Side-chain swaps in a minibinder against a Henriciella N-acetyltransferase

The target was an N-acetyltransferase from Henriciella.

Target sequence: MAELPLTRNRTSPEREAAIREAVRRADQVPSSGASSRLATIEDAPALFELLDHPGVRDWIYSLPRPLTLEGVRAYIETCVSRRERGEVLLSLNFDEEGRVSGFSEVHIWPEWAAGEVAGAMRPDLQNKGQGGSGMAAMFTWMFETFDLDLISNTTALDNVRIQSLFRKTGCEYKGDIESRRPDGTTRASQVWEVTREVWFERLGRTA

Starting binder sequence: SRLEDNINFLRLVFEDDPELFELAKDMLRRSRTGIVQVFLSDDGDDEDGPPLVLHFNHSPEEQEEFDRQYQAIVEAKRRQ

Predicted starting complex, target first:
């Protein structure tokens, strides 16, 4: 689940509509060489297998407990419905055997021209040179494809290495939030944000 | 370009380590995709070591060669 950005500058109705249309038109999310495509309801068993993997299940705070095939099916249905509203893209990566090796959930808030990406990869597949897109490719694609002003990121309070990466790449710490799990319990998260102008300036491109 | 964006991203990651930047850039240019993935090191809070693991979409053998060269540079810097 994506967390709301802390910076919430309202976009015009015209820009909001254009961003929603861009989300509806998108038919892929960047991939770093793994086979990938947008999820359909028929992918629920394969996605469930990824999410139920111990190395994935225990690290995604937003997963329902217990995780069930019906819950994953409902999750995909929700993502498909939100794509129709111009708010979400759910992409799956596949290994050479056709199993889901990872996923990316791109959340867009057209009303604030903001986005966030979340996802996971099966840990045992990372060392085989298969993976999703990298941060640079994903953020650049999101800013350009959806004409966003902002990308928001969250991380655990004690993840100092990812915090360092955010800082080096131009993200700014904005504050702490309480992230809610489906069962109503919470964990503390840090919110880091990067603007379009800073991102492209740090990459050496004109915004 | 995707490759140029990833090269510039690596320049940020290795802003204080030009030898590591050149190694990572060369590996990225030889990759099929021009994309690098950055992962966290799995052990501890060692402020003196590199906190990140770079993974390129290459064969396991090429990735192992990168890891060896990367570690050698890190170790050479510690001996200074």
């Amino acid at each position: 689940m994506a967390e709301l950005p802390l910076t919430r500058n309202r976009t015009s109705p015209e820009r909001e509509a254009a961003i929603r249309e861009a989300v509806r038109r998108a038919d892929q999310v960047p991939s770093s060489g793994a086979s990938s495509r947008l999820a359909t309801i028929e992918d629920a068993p394969a996605l469930f297998e990824l999410l139920d993997h111990p190395g994935v299940r225990d690290w995604i705070y937003s997963l329902p407990r217990p995780l069930t095939l019906e819950g994953v099916r409902a999750y995909i249905e929700t993502c498909v419905s939100r794509r129709e509203r111009g708010e979400v893209l759910l992409s799956l990566n596949f290994d050479e055997e056709g199993r889901v090796s990872g996923f990316s959930e791109v959340h867009i808030w057209p009303e604030w021209a903001a986005g966030e990406v979340a996802g996971a990869m099966r840990p045992d597949l990372q060392n085989k040179g298969q993976g999703g897109s990298g941060m640079a490719a994903m953020f650049t694609w999101m800013f350009e494809t959806f004409d966003l002003d902002l990308i928001s990121n969250t991380t655990a309070l004690d993840n100092v290495r990812i915090q360092s990466l955010f800082r080096k790449t131009g993200c700014e710490y904005k504050g702490d939030i309480e992230s809610r799990r489906p069962d109503g319990t919470t964990r503390a998260s840090q919110v880091w944000e990067v603007t379009r102008e800073v991102w492209f300036e740090r990459l050496g491109r004109t915004a | 370009s995707r490759l140029e964006d990833n090269i510039n991203f690596l320049r940020l990651v290795f802003e204080d380590d030009p030898e590591l930047f050149e190694l990572a850039k060369d590996m990225l240019r030889r990759s099929r995709t021009g994309i690098v993935q950055v992962f966290l090191s799995d052990d501890g809070d060692d402020e003196d070591g590199p906190p990140l693991v770079l993974h390129f979409n290459h064969s396991p053998e090429e990735q192992e060669e990168f890891d060896r060269q990367y570690q050698a540079i890190v170790e050479a810097k510690r001996r200074q």

All structures and effects on binding described here were predicted by computation, and none was measured in an experiment.

1. Asp5Ser, in the binder's first helix, was predicted to destabilize the complex. Asp5 had rested against target Leu203 and Arg205 and formed a salt bridge with the arginine, whereas the serine variant could not be placed reliably on the target. Serine is short and uncharged, so loss of the ion pair was a plausible cause. The starting design remained the current lead.

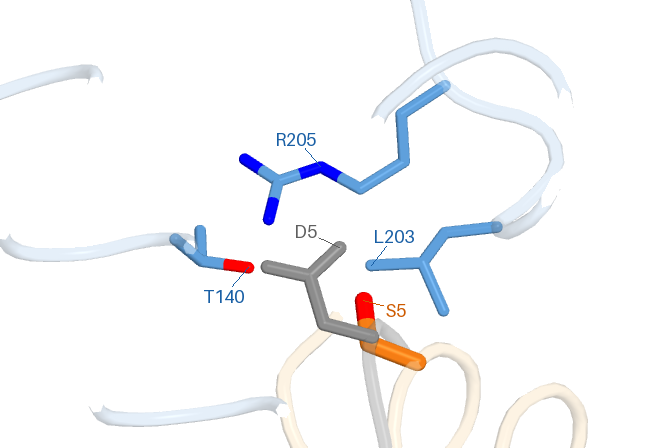
Asp5Ser near target Thr140, Leu203 and Arg205, with the old side chain in gray, the new one in orange and target residues in blue. These views use one predicted model apiece and draw its polar contacts as dashes; the text counts only contacts that most of the models share.

2. Asn57Asp, in the loop after the binder's second strand, was predicted to stabilize the complex and was carried forward. Asn57 had hydrogen-bonded to the side chain and backbone of target Ser32, while the similarly sized but charged aspartate only grazed target Gly33. The benefit may have arisen elsewhere: binder Leu12 met target Thr169, binder Glu15 met target Lys168, and target Arg161 exchanged its contact with binder Leu40 for a salt bridge with binder Asp46.

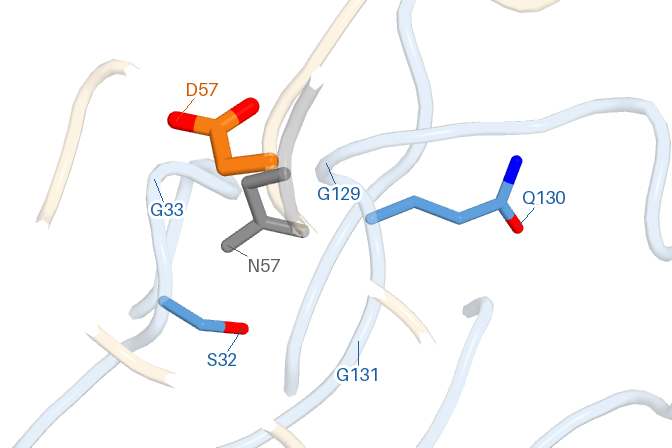
Asn57Asp with target Ser32, Gly33 and Gly129 to Gly131.

3. With His55Ile, in the second strand, the prediction was a less stable complex. His55 had no consistent partner in the current lead. Isoleucine reached target Asn127 and binder Gln37 gained a hydrogen bond to the backbone of target Gly131, but binder Leu52 came away from target Arg161. The new contacts apparently did not repay the cost of the rearrangement.

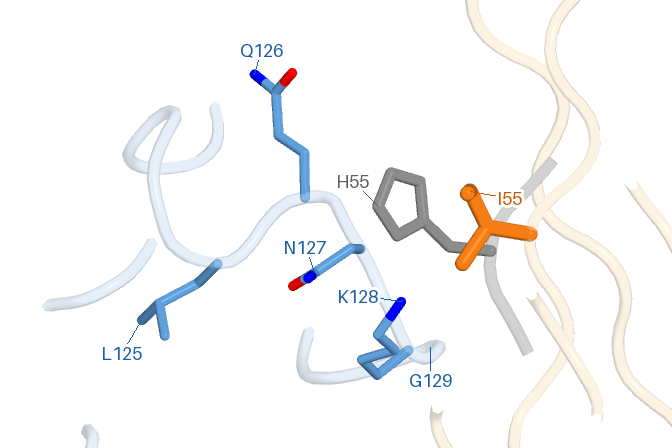
His55Ile beside target residues Leu125 to Gly129.

4. The loop swap Thr33His was predicted to destabilize the complex. Threonine had only brushed target Ser32 and Gly33, and the larger histidine settled against Ser32. Farther away, target Arg161 lost its salt bridge to binder Asp46 and its hydrogen bond to the Gly49 backbone, taking up binder Leu40 and Ser41 instead. Binder Val13 also left target Leu165, so better local packing may have cost more elsewhere than it gained.

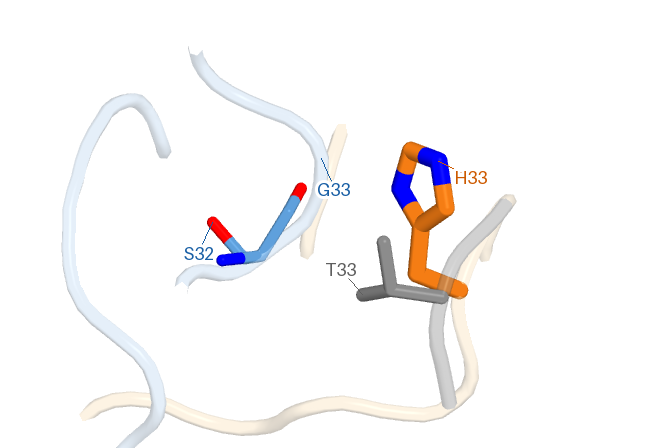
Thr33His next to target Ser32 and Gly33.

5. Gly49Tyr, in the loop between the binder's strands, lowered the predicted stability of the complex. The glycine backbone had hydrogen-bonded to target Arg161, whereas tyrosine found no lasting contact. Binder Phe39 gained target Gln126, and binder Leu40 and Ser41 engaged Arg161, but the first helix lost packing against target Leu165, Lys168 and Thr169. Glycine may have allowed a loop shape that tyrosine could not easily adopt.

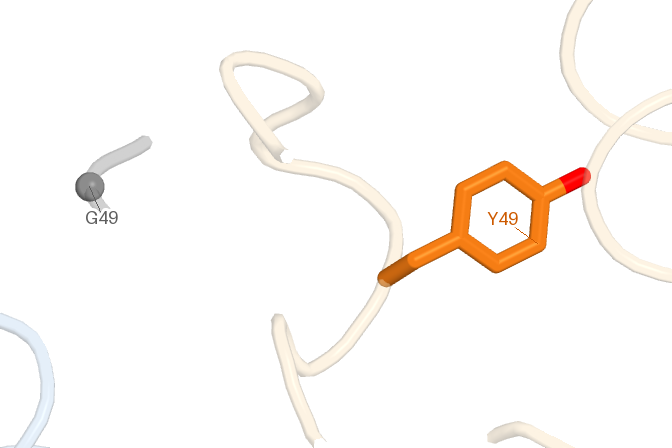
Gly49Tyr, with the old binder laid onto the new pose and no target residue near enough to draw.

6. Phe56Asp, just past the second strand, was predicted to destabilize the complex. Phe56 had made no persistent contact with the target, yet the variant's binding position was uncertain. Lost contacts at this residue could not explain that, although the aromatic ring may have supported the binder's own fold in a way that a small charged group could not.

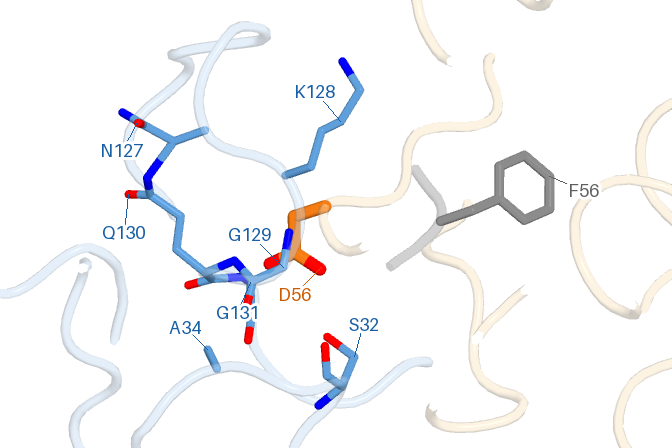
Phe56Asp laid onto the earlier design's pose, with target Ser32, Ala34 and Asn127 to Gly131.

7. His58Arg, in the same loop, was predicted to stabilize the complex, and this variant became the current lead. Neither histidine nor arginine engaged the target consistently. The binder shifted its position, and its Glu15, Gln37 and Leu52 lost interactions with target Lys168, Gly132 and Arg161, respectively. These contact changes did not account for the improvement.

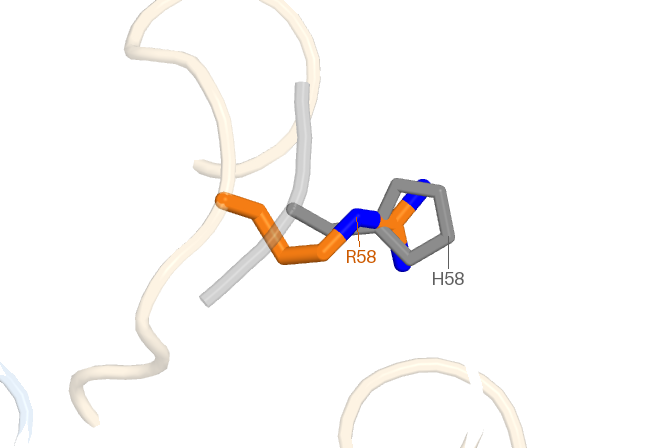
His58Arg, with no target residue close enough to be shown.

8. Phe9Leu, in the first helix, was predicted to destabilize the complex severely. The phenyl ring had nestled among target Met135, Ala136, Thr169 and Trp199, and with leucine no dependable arrangement of the two proteins emerged. Leucine is also hydrophobic, which suggested that this largely nonpolar patch needed the size or flat face of the ring.

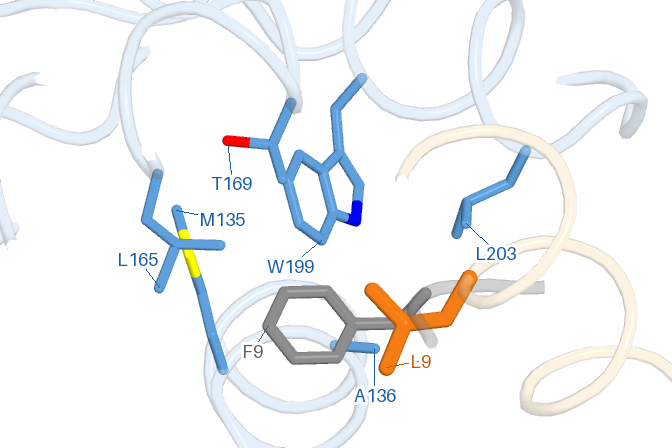
Phe9Leu among target Met135, Ala136, Leu165, Thr169, Trp199 and Leu203.

9. Asp57Pro gave a complex of lower predicted stability. In the current lead, Asp57 lay against target Ser32, and their backbones shared a hydrogen bond. Proline kept only a glancing contact with that serine. Its ring removes the backbone NH and restricts the chain, and either effect could have cost the bond.

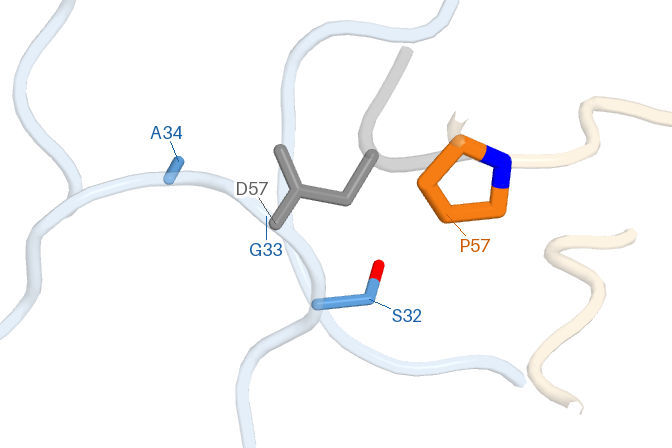
Asp57Pro beside target Ser32, Gly33 and Ala34.

10. Leu40Pro, in the first strand, was predicted to stabilize the complex and joined the current lead. Leucine had contacted target Trp59, Arg161 and Ile162 and made a backbone hydrogen bond with target Gly131; proline retained only Ile162. In exchange, binder Gln37 hydrogen-bonded to the backbone of target Gly132, and binder Val38 met target Leu165. Proline often disrupts strands, but here its constraint may have seated the preceding residues better.

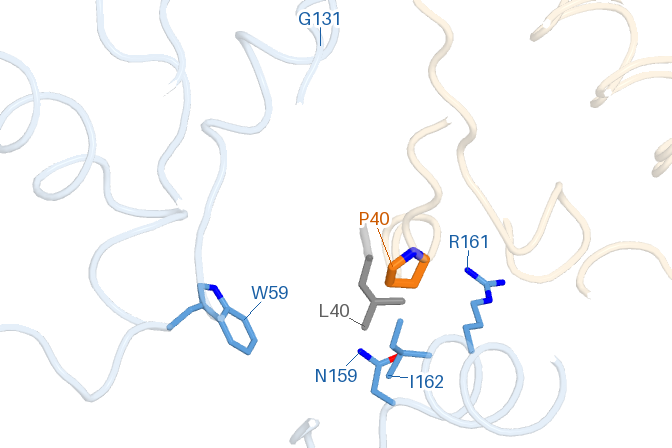
Leu40Pro with target Trp59, Gly131, Asn159, Arg161 and Ile162.

11. His55Ile, now made alongside Arg58 and Pro40, was predicted to stabilize the complex and was kept. Histidine had merely skimmed target Gln126, whereas isoleucine fitted against both Gln126 and Gly129. Binder Ile35 gained target Ser31 and binder Asp57 hydrogen-bonded to the backbone of target Gly33, although binder Gln37 lost its bond to target Gly132. The same swap had been unfavorable in variant 3, so the intervening changes had probably altered how this strand faced the target.

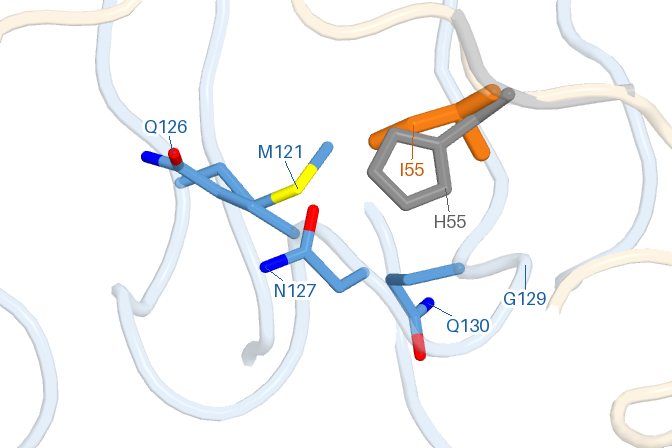
His55Ile near target Met121, Gln126, Asn127, Gly129 and Gln130.

12. For Gln37Ser, in the first strand, a destabilized complex was predicted. Glutamine had stretched along target Gly132 and Gly134 and hydrogen-bonded to the backbone of Gln130. Serine bonded to the Gly132 backbone instead, and binder Ile35 and Asp57 lost contacts with the target's Ser31 to Gly33 loop. Glycine-rich loops leave their backbone accessible, and glutamine's reach seemed better suited to using it.

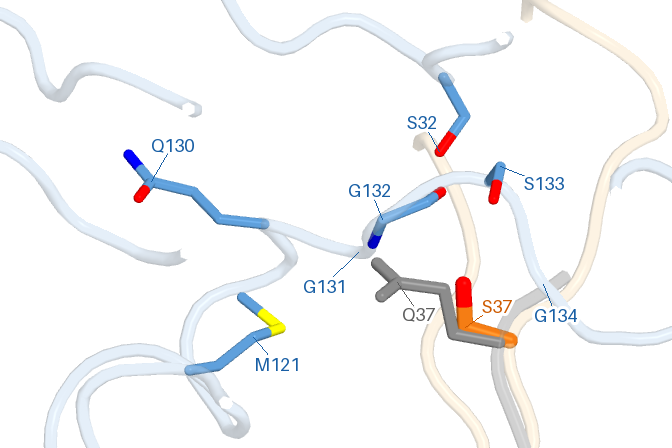
Gln37Ser with target Ser32, Met121 and Gln130 to Gly134.

13. Ile55Leu left the predicted stability of the complex about the same. Leucine preserved the contact with target Gln126 but not the one with Gly129. The position thus appeared to tolerate either branching pattern in an aliphatic side chain of this size, and the current lead kept isoleucine.

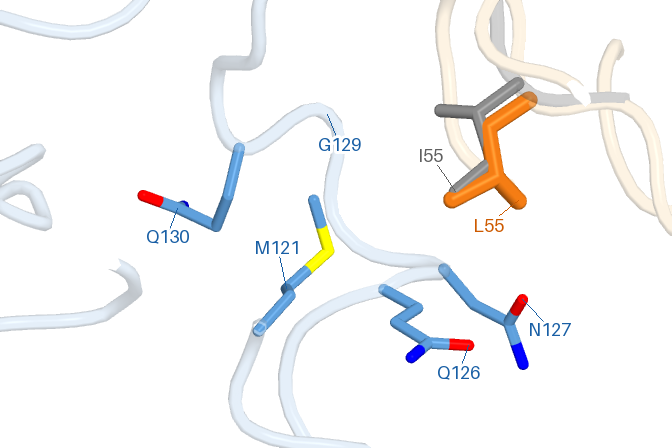
Ile55Leu beside target Met121, Gln126, Asn127, Gly129 and Gln130.

14. Gln63Ser, in the third helix, was predicted to destabilize the complex strongly. Glutamine had made only faint contact with target Asn127 and Gly129, and serine still grazed Asn127, a local change too small to explain the result. However, binder Ile35 left target Ser31, and binder Gln37 and Asp57 lost their hydrogen bonds to the target backbone. Gln63 may have helped to position these residues indirectly.

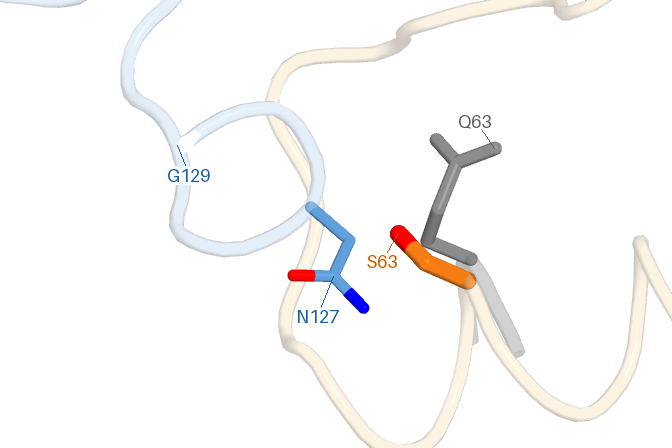
Gln63Ser near target Asn127 and Gly129.

15. Pro40Val brought a large fall in the predicted stability of the complex. Valine touched target Arg161 and Ile162, just as proline did in the current lead. The losses lay earlier in the binder chain, where Ile35 parted from target Ser31 and Gln37 lost its hydrogen bond to target Gln130. Proline had now outperformed both leucine and valine, which pointed to backbone shape as more important here than hydrophobic bulk.

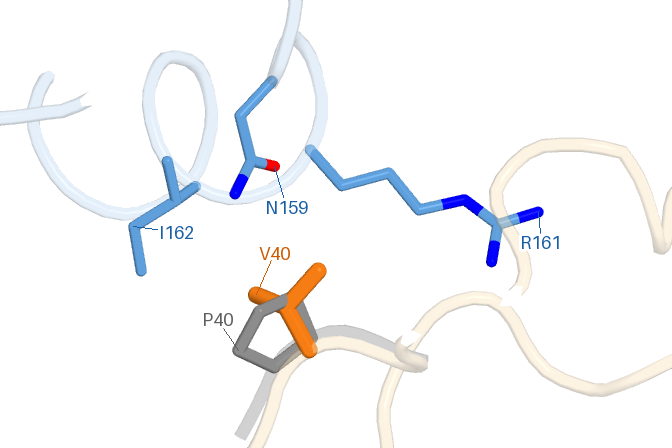
Pro40Val with target Asn159, Arg161 and Ile162.

16. Asp57Glu was predicted to destabilize the complex markedly. Glutamate still lay against target Ser32 and hydrogen-bonded to it, but lacked aspartate's bond to the backbone of target Gly33. Binder Ile35 lost target Ser31 and Ala137, and binder Gln37 lost its bond to target Gln130. Since the charge was unchanged, the extra methylene group probably disturbed the fit between the loops.

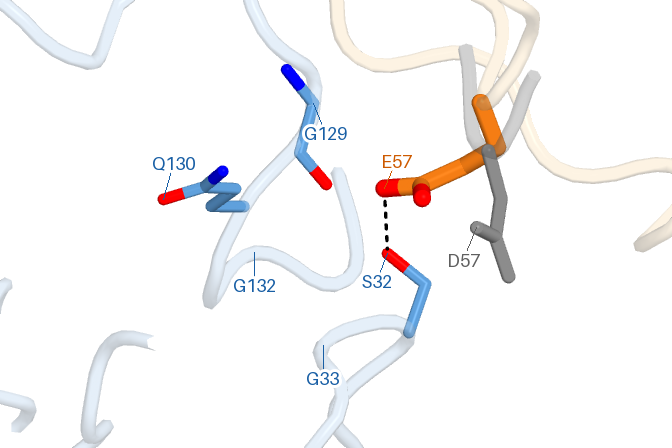
Asp57Glu near target Ser32, Gly33, Gly129, Gln130 and Gly132.

17. With Asp5Leu, the complex was predicted to be far less stable. Leucine kept target Leu203 and reached Thr140, but gave up the packing and salt bridge with Arg205. Binder Phe9 gained target Leu203, while binder Thr33 lost target Ser32 and binder Ile35 lost target Ser31 and Ala137. Neither small polar serine nor nonpolar leucine had matched aspartate, suggesting that its negative charge mattered.

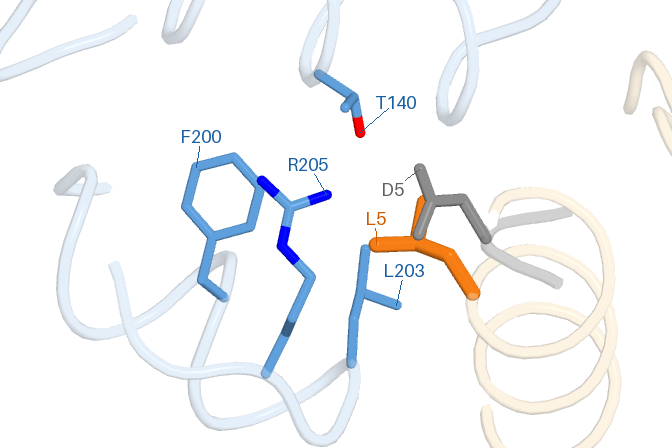
Asp5Leu with target Thr140, Phe200, Leu203 and Arg205.

The best design overall was variant 11, which carried Leu40Pro/His55Ile/Asn57Asp/His58Arg. It was predicted to form a far more stable complex than the starting design, and its interface was modelled with confidence.

Final binder sequence: SRLEDNINFLRLVFEDDPELFELAKDMLRRSRTGIVQVFPSDDGDDEDGPPLVLIFDRSPEEQEEFDRQYQAIVEAKRRQ

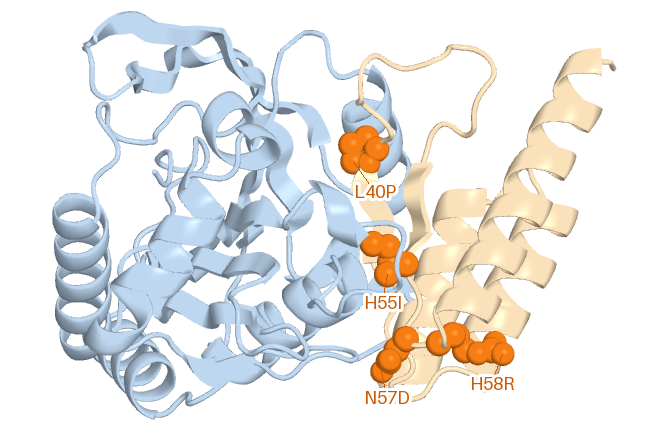
The whole final complex, with the target in pale blue, the binder in pale orange and the side chains that differ from the start as orange spheres.

Against the target's helices, the predictions favored a binder with an aromatic ring at position 9, facing target Met135, Ala136, Thr169 and Trp199, and an acidic side chain at position 5, paired with nearby target Arg205. Binder Asn8, Leu12 and Val13 extended this surface, although their side chains were never varied.

Along the target's Gln126 to Gly134 segment, the predictions favored a long hydrogen-bonding glutamine at binder position 37 and, once Pro40 and Arg58 were present, isoleucine or leucine at position 55. Proline was preferred at position 40, beside target Arg161 and Ile162. At the target's Ser31 to Gly33 loop, a short acidic aspartate at position 57 did best, with binder Thr33 and Ile35 lying against the same loop.

The changes to avoid, according to these predictions, were removing the charge at binder position 5, shrinking the side chain at 9 or 37, exchanging Pro40 for valine, placing glutamate or proline at 57, and adding bulky rings at 33 or 49. Phe56, Arg58 and Gln63 were also favored over the alternatives tried, despite having little or no direct contact with the target.